# Side-chain swaps in a nanobody directed at a chagasin-domain protein

A tryptophan in a surface loop is the most distinctive residue of this site on the proteinase inhibitor I42 chagasin domain-containing protein from Methanomicrobiales. The site also includes a short helical turn and strands bearing acidic and aromatic side chains. The binder is a 118-residue nanobody (VHH). Nothing here has been assayed: all structures and effects on binding are model predictions.

Target sequence: MCLLGAGCTSQPTEEGTPTATPTPAETATPAPAAEYVFNETNNNETVTLPAGSEITISLDENPTTGYEWNVTSSAGLEYVNDTYIAPETGLVGAGGVHVWEYTAAEKGAGEFSAIYKRSWEETTGNETTFSMTFTIE

Starting nanobody: QVQLQESGGGLVQPGGSLRLSCAASGSISRIQFMGWYRQVPGKERELVATISSDGKAEFADSARGRFTISRGNAKNTVYLQMNNLKPEDTAVYYCWSYLLGEGGTSTWGQGTQVTVSS

Modelled complex:
Amino acid sequence: MCLLGAGCTSQPTEEGTPTATPTPAETATPAPAAEYVFNETNNNETVTLPAGSEITISLDENPTTGYEWNVTSSAGLEYVNDTYIAPETGLVGAGGVHVWEYTAAEKGAGEFSAIYKRSWEETTGNETTFSMTFTIE
Amino acid sequence: QVQLQESGGGLVQPGGSLRLSCAASGSISRIQFMGWYRQVPGKERELVATISSDGKAEFADSARGRFTISRGNAKNTVYLQMNNLKPEDTAVYYCWSYLLGEGGTSTWGQGTQVTVSS
């Protein structure tokens, strides 16, 4: 559909605005359990999700600098596993990604909180942190 | 849990060499990195060298070219070969491991003293 010279623009063939209007409780059926994936962009967010859902949290981490994420709370969440994904080839000094997996097993409140610091240094209050809260239904 | 035990420290003259060893025991399958840090009293602990589980080594500038890091055949032992030692290398050397887990990922040995003095 690009018919004009250098000024060619893709038509904004955006289907109309998202019509996903937040619906008040229009169904009595709880949402089915699903996988939810979060990263640094979700810092300080509160998320509502059904019991039985899986939660994945991915945070950048470079342990060769001595800095590491220390999880200070996972209240209301059931730990499943964690992994470390190494940095891509060719990026000298680049860090990787630490990935934690949880299950939101029971209804209630959940929390994931972590602090990025060197393990031998005392917490000063100026560290990089990550926190999410969950409403598990 | 992983436990780390260092050995190989000691007194050496400038220009000399030492080989540090660190043996890991316990739940070692979750180790992603091992390596060495050092600390002079009153100063911050600093990186010396790291080696990943797949054998990739990285070095601090102060160590590059003089030190090498390697893993033993069973991959639960790491070695730091230190050549052309200088008085500035005098420190307590700590073995370090990075493990997967929820509650903090670094584990440290108790340290081994390296003293470079004439």

Numbering is sequential along each chain and follows no antibody scheme. At the start, binder framework residues Tyr37, Arg45 and Trp108 surround target Trp120, while CDR3 runs along the strands. Each variant is made from, and compared with, the best design so far, called the parent.

(1) L100I swaps a CDR3 leucine that rests against target Asp82, Thr83 and Tyr84. The swap is predicted to leave the binder about as potent as the parent, which is retained. Ile100 keeps Thr83 and Tyr84 but loses Asp82, as does the salt bridge from binder Arg30, and the contacts of binder Glu102 rearrange. A second aliphatic side chain apparently covers this patch about as well.

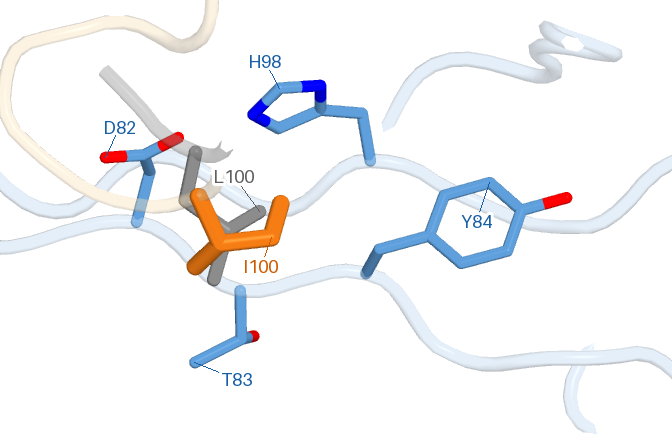
L100I beside target Asp82, Thr83, Tyr84 and His98, with the old side chain gray, the new one orange and target residues blue. These views use one predicted model apiece and draw its polar contacts as dashes; the text counts only contacts that most of the models share.

(2) G101N adds a side chain to a CDR3 glycine whose backbone hydrogen-bonds to target Asp82. Predicted binding resembles that of the parent, so glycine stays. Asn101 only grazes target Tyr79 and Asp82. Binder Thr105 loses its bond to target Glu68, while binder Glu102 gains a backbone bond to target Trp100, so losses and gains may cancel.

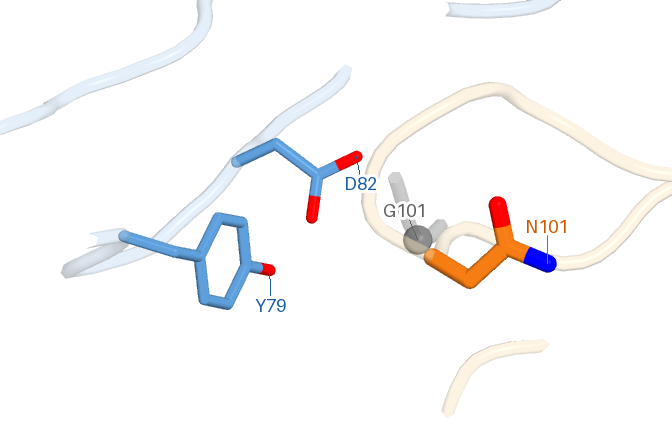
G101N with target Tyr79 and Asp82.

(3) R30L and T50I come together. In CDR1, Arg30 hydrogen-bonds to target Tyr79 and forms a salt bridge with Asp82; in CDR2, Thr50 lies against target Thr64. With both swaps, the nanobody is expected to bind much as before, and neither is kept. Leu30 finds no lasting partner, Ile50 stays on Thr64, and binder Phe33 reaches target Val92, while binder Glu102 lets go of target Ser74 and Tyr102. The salt bridge seems dispensable, although T50I could be masking its loss.

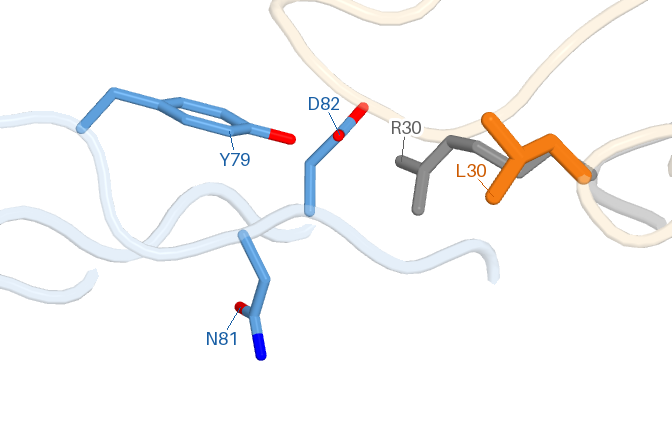
R30L with target Tyr79, Asn81 and Asp82.

(4) T105G removes a CDR3 side chain that hydrogen-bonds to target Glu68. Engineered into the parent, it tightens modelled binding and is carried forward. Gly105 hardly meets Glu68, but binder Tyr98 now settles against that residue; binder Glu102 loses target Ser74 and Tyr102. Glycine may give the loop the room or flexibility to seat the aromatic ring, a gain that could outweigh a hydrogen bond.

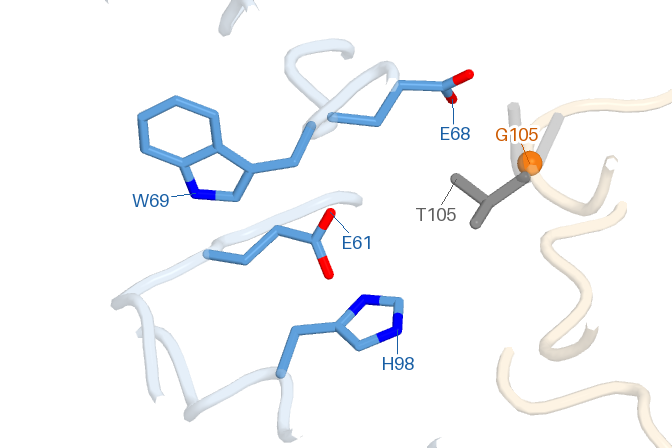
T105G with target Glu61, Glu68, Trp69 and His98.

(5) F33Y is paired with E58A. Phe33 of CDR1 contacts target Pro63, Thr64 and Tyr84, whereas Glu58 of CDR2 just brushes target Gly93. Under these swaps the interface is predicted to weaken, and the parent stands. Tyr33 retains only Tyr84, and Ala58 skims target Gly90 and Val92. The added hydroxyl may push the ring off the helical turn, but its effect cannot be separated from that of E58A.

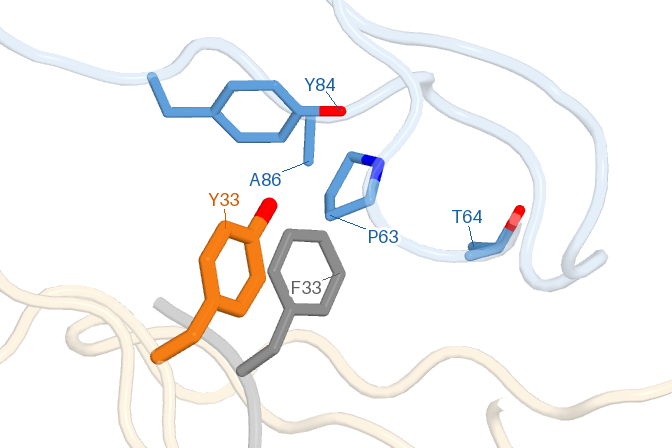
F33Y with target Pro63, Thr64, Tyr84 and Ala86.

(6) L100V shortens the binder leucine lying across target Asp82, Thr83 and Tyr84. The computed complex is about as tight as the parent's, and leucine stays. Val100 holds Thr83 and Tyr84, binder Arg30 loses its bonds to Asp82, and binder Glu102 gains a backbone bond to target Tyr79. As with isoleucine, a branched hydrocarbon appears sufficient.

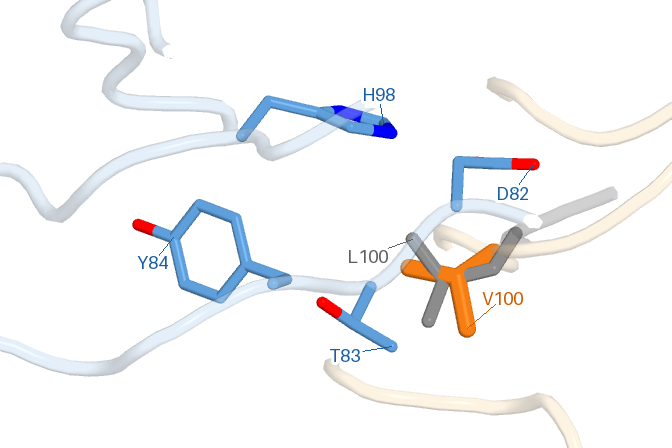
L100V with target Asp82, Thr83, Tyr84 and His98.

(7) S106K replaces a CDR3 serine that hydrogen-bonds to target Glu68 through both backbone and hydroxyl. The prediction is a binder far less potent than the parent, and the swap is dropped. The variant cannot be placed reliably on the target, so its contacts are unknown. Although lysine complements glutamate in charge, it may be too long for a spot where the backbone already lies against the target.

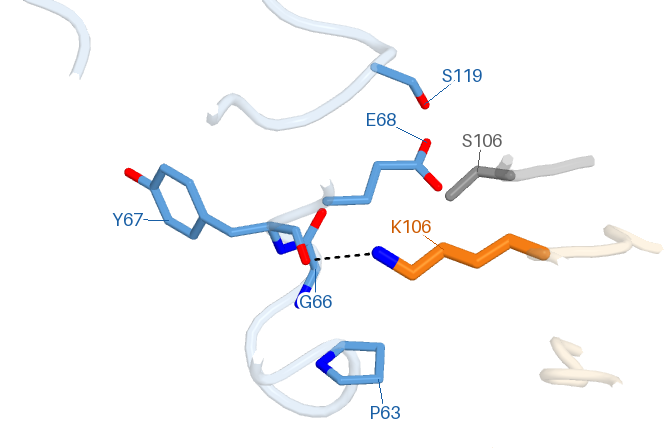
S106K with target Pro63, Gly66, Tyr67, Glu68 and Ser119.

(8) Q32Y and E102Q alter CDR1 Gln32, which leans on target Tyr84, and CDR3 Glu102, which leans on target Tyr79. Predicted binding surpasses that of the parent, and both swaps are kept. Each new residue has the same partner as the old, while binder Arg30 loses its bonds to target Asp82. Ring-to-ring contact at Tyr84 could help, as could shedding a negative charge near an acidic surface, but neither swap is tested alone.

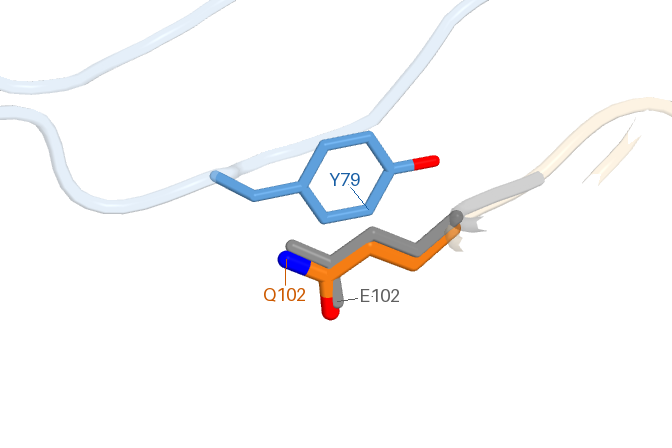
E102Q with target Tyr79.

(9) Y98W enlarges a CDR3 tyrosine that hydrogen-bonds to target Glu61 and His98 and sits against Pro63, Glu68 and His98. With tryptophan in place, the nanobody is expected to bind more tightly, and this variant becomes the parent. Trp98 gives up those hydrogen bonds but spans target Glu61, Pro63, Glu68, Tyr84 and His98, while binder Leu100 gains contact with target Asp82 and His98. The broader ring probably fills the space between turn and strands more completely.

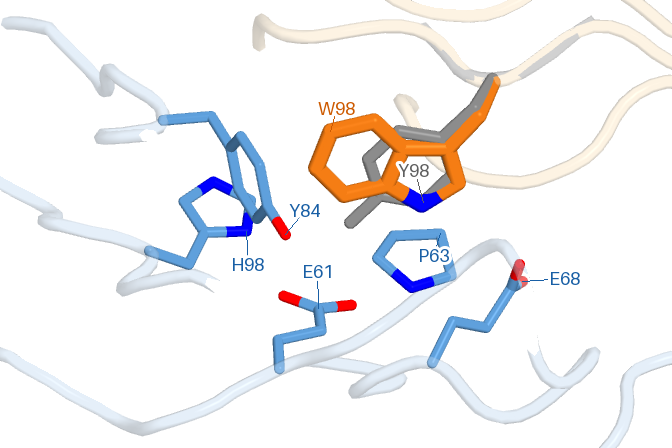
Y98W with target Glu61, Pro63, Glu68, Tyr84 and His98.

(10) S106V puts a branched hydrocarbon in place of the binder serine whose hydroxyl and backbone bond to target Glu68. Introduced into the parent, it loosens predicted binding and is set aside. Val106 keeps the backbone bond and touches Glu68, but its side chain cannot donate a hydrogen bond. In the framework, Tyr37 loses its bond to the target Pro63 backbone, and Arg45 leaves target Trp120. A nonpolar group beside the carboxylate is a plausible cause.

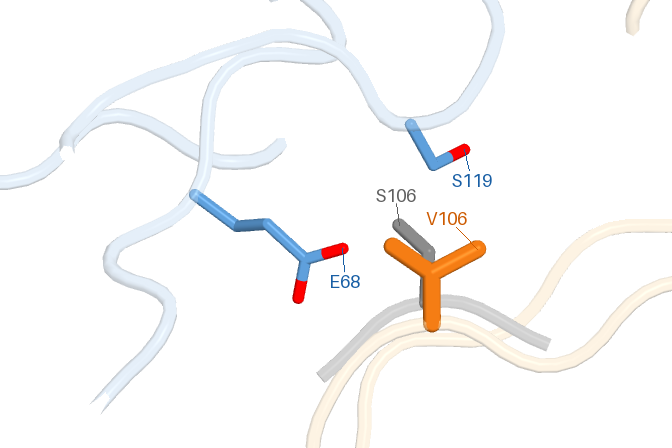
S106V with target Glu68 and Ser119.

(11) L100R introduces a positive charge where the binder leucine meets target Asp82, Thr83 and His98. The modelled interface becomes much weaker, so the parent remains. Arg100 makes no persistent contact despite the nearby aspartate, and a new hydrogen bond from binder Trp98 to target Glu68 does not compensate. The patch seems to need nonpolar cover more than an opposite charge.

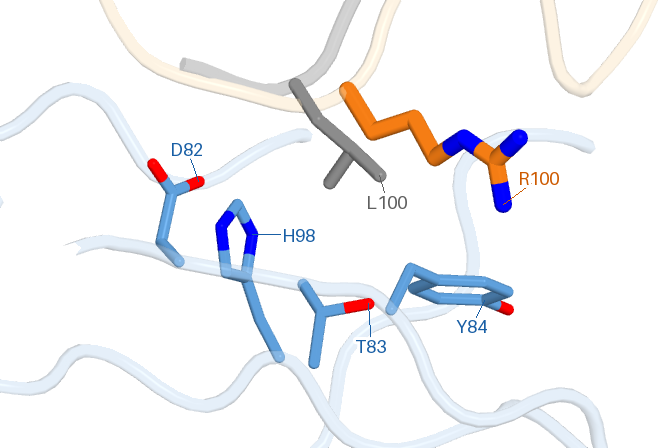
L100R with target Asp82, Thr83, Tyr84 and His98.

(12) Y32G removes the binder ring touching target Tyr84, while L100F enlarges the leucine on target Asp82, Thr83 and His98. The complex is predicted to be far looser than the parent's, and both swaps are discarded. Gly32 loses contact, and Phe100 lies on Thr83 and Tyr84. Binder Tyr37 loses its bond to target Pro63, though binder Gln102 gains a backbone bond to target Tyr79. The missing ring, a poorly fitting phenylalanine or both could be responsible.

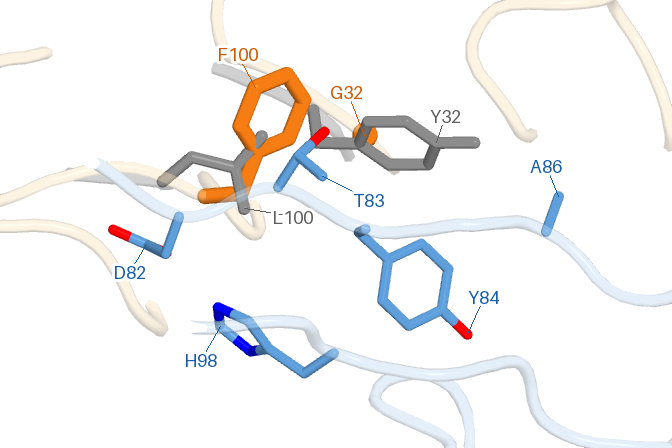
L100F and Y32G with target Asp82, Thr83, Tyr84, Ala86 and His98.

(13) L100S substitutes a small polar residue for the same leucine over target Asp82, Thr83 and His98. It is expected to render the binder much less potent and is not kept. Ser100 makes only glancing contact with target Tyr84. Binder Tyr32 reaches target Ala86 and binder Trp98 bonds to target Glu68, but binder Tyr37 again loses its bond to target Pro63. Given that isoleucine and valine are tolerated in earlier parents, lost hydrophobic contact is the likely reason.

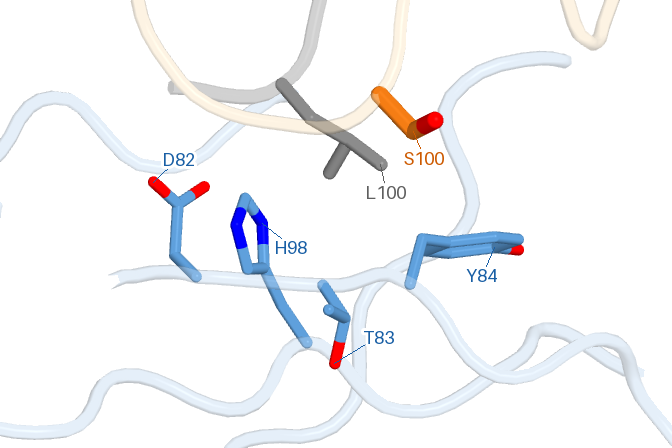
L100S with target Asp82, Thr83, Tyr84 and His98.

(14) Y32W widens the CDR1 ring resting on target Tyr84. Computed binding is close to that of the parent, so tyrosine stays. Trp32 touches the same residue and gains no other, suggesting that the extra ring area goes unused.

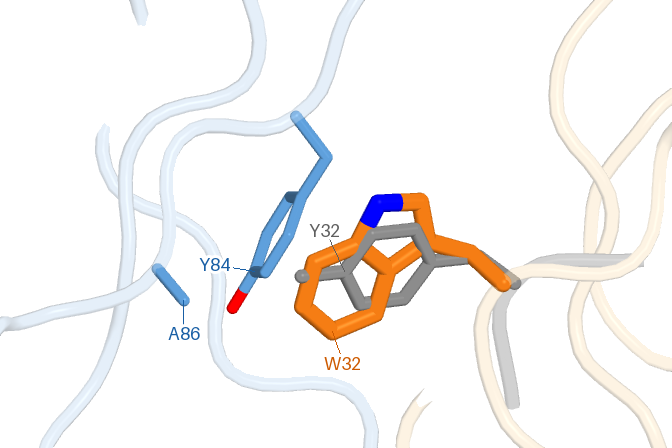
Y32W with target Tyr84 and Ala86.

(15) G101S and S106A change the binder glycine whose backbone bonds to target Asp82 and the serine bonded to target Glu68. With this pair, the nanobody is predicted to bind more loosely, and the parent is retained. Both backbone bonds survive, but Ala106 lacks the hydroxyl bond, and binder Leu100 slips off target Asp82 and His98. Binder Arg30 regains target Tyr79 and Asp82, and binder Trp98 bonds to Glu68. A cost from the missing hydroxyl would agree with S106V, although G101S may contribute.

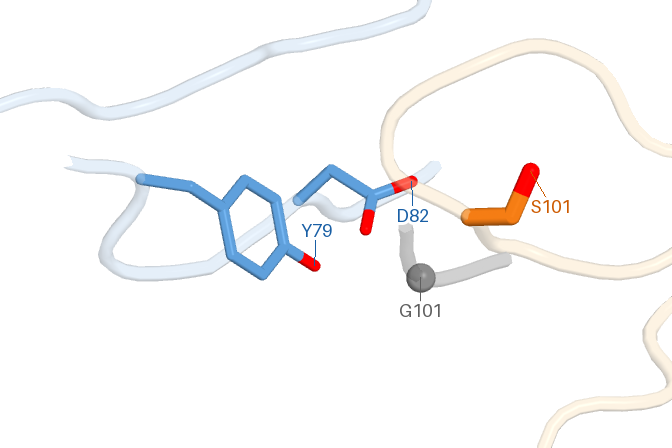
G101S with target Tyr79 and Asp82.

(16) G105L adds bulk at a CDR3 glycine that scarcely reaches target Glu68. Built into the parent, it loosens modelled binding and is dropped. Leu105 makes a backbone bond to Glu68, and binder Arg30 regains target Tyr79 and Asp82, but binder Leu100 trades target Asp82 and His98 for Tyr84. Since glycine also outperforms threonine, a side chain here may disturb how the rest of the loop sits.

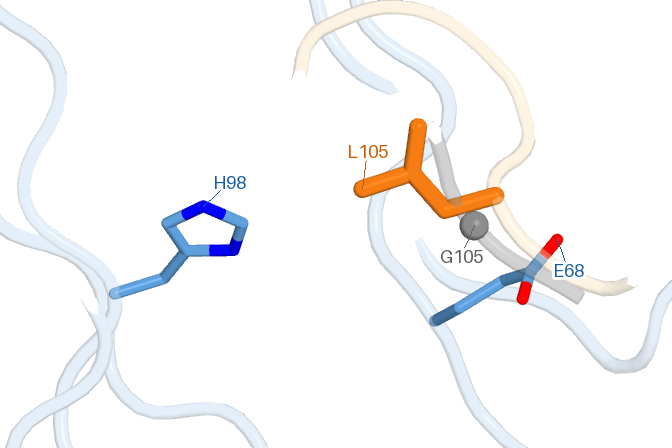
G105L with target Glu68 and His98.

The best design overall is variant 9, which carries Q32Y, Y98W, E102Q and T105G. Its interface is modelled with confidence, and it is predicted to bind far better than the starting nanobody.

Final sequence: QVQLQESGGGLVQPGGSLRLSCAASGSISRIYFMGWYRQVPGKERELVATISSDGKAEFADSARGRFTISRGNAKNTVYLQMNNLKPEDTAVYYCWSWLLGQGGGSTWGQGTQVTVSS

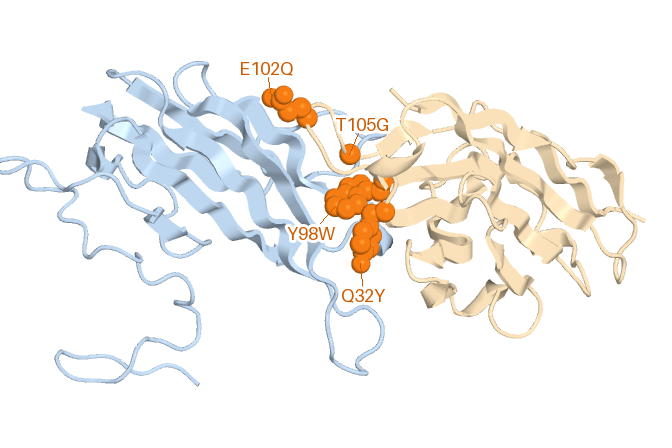
The whole final complex, with the target pale blue, the binder pale orange and side chains that differ from the start as orange spheres.

The predictions favor a binder whose CDR3 fits closely against the target's strands: tryptophan at 98, a branched aliphatic residue at 100, glycine at 105, and serine at 106 to hold target Glu68 by both backbone and hydroxyl. Tyrosine at 32 and glutamine at 102 are favored as a pair, and Phe33 and Glu58 are best left in place at the target's helical turn. In the framework, Tyr37, Arg45 and Trp108 enclose target Trp120, and Glu44 pairs with target Arg118, although no swap tests these positions.

The predictions disfavor arginine or serine at binder position 100, bulk at 105, lysine or valine at 106, and glycine at 32 combined with phenylalanine at 100. Neither positive charge placed beside a target carboxylate helps, and the final design does without the Arg30 salt bridge. Despite its acidity, this site appears to reward well-fitted aromatic and aliphatic side chains, with small residues where the loop runs close to the target.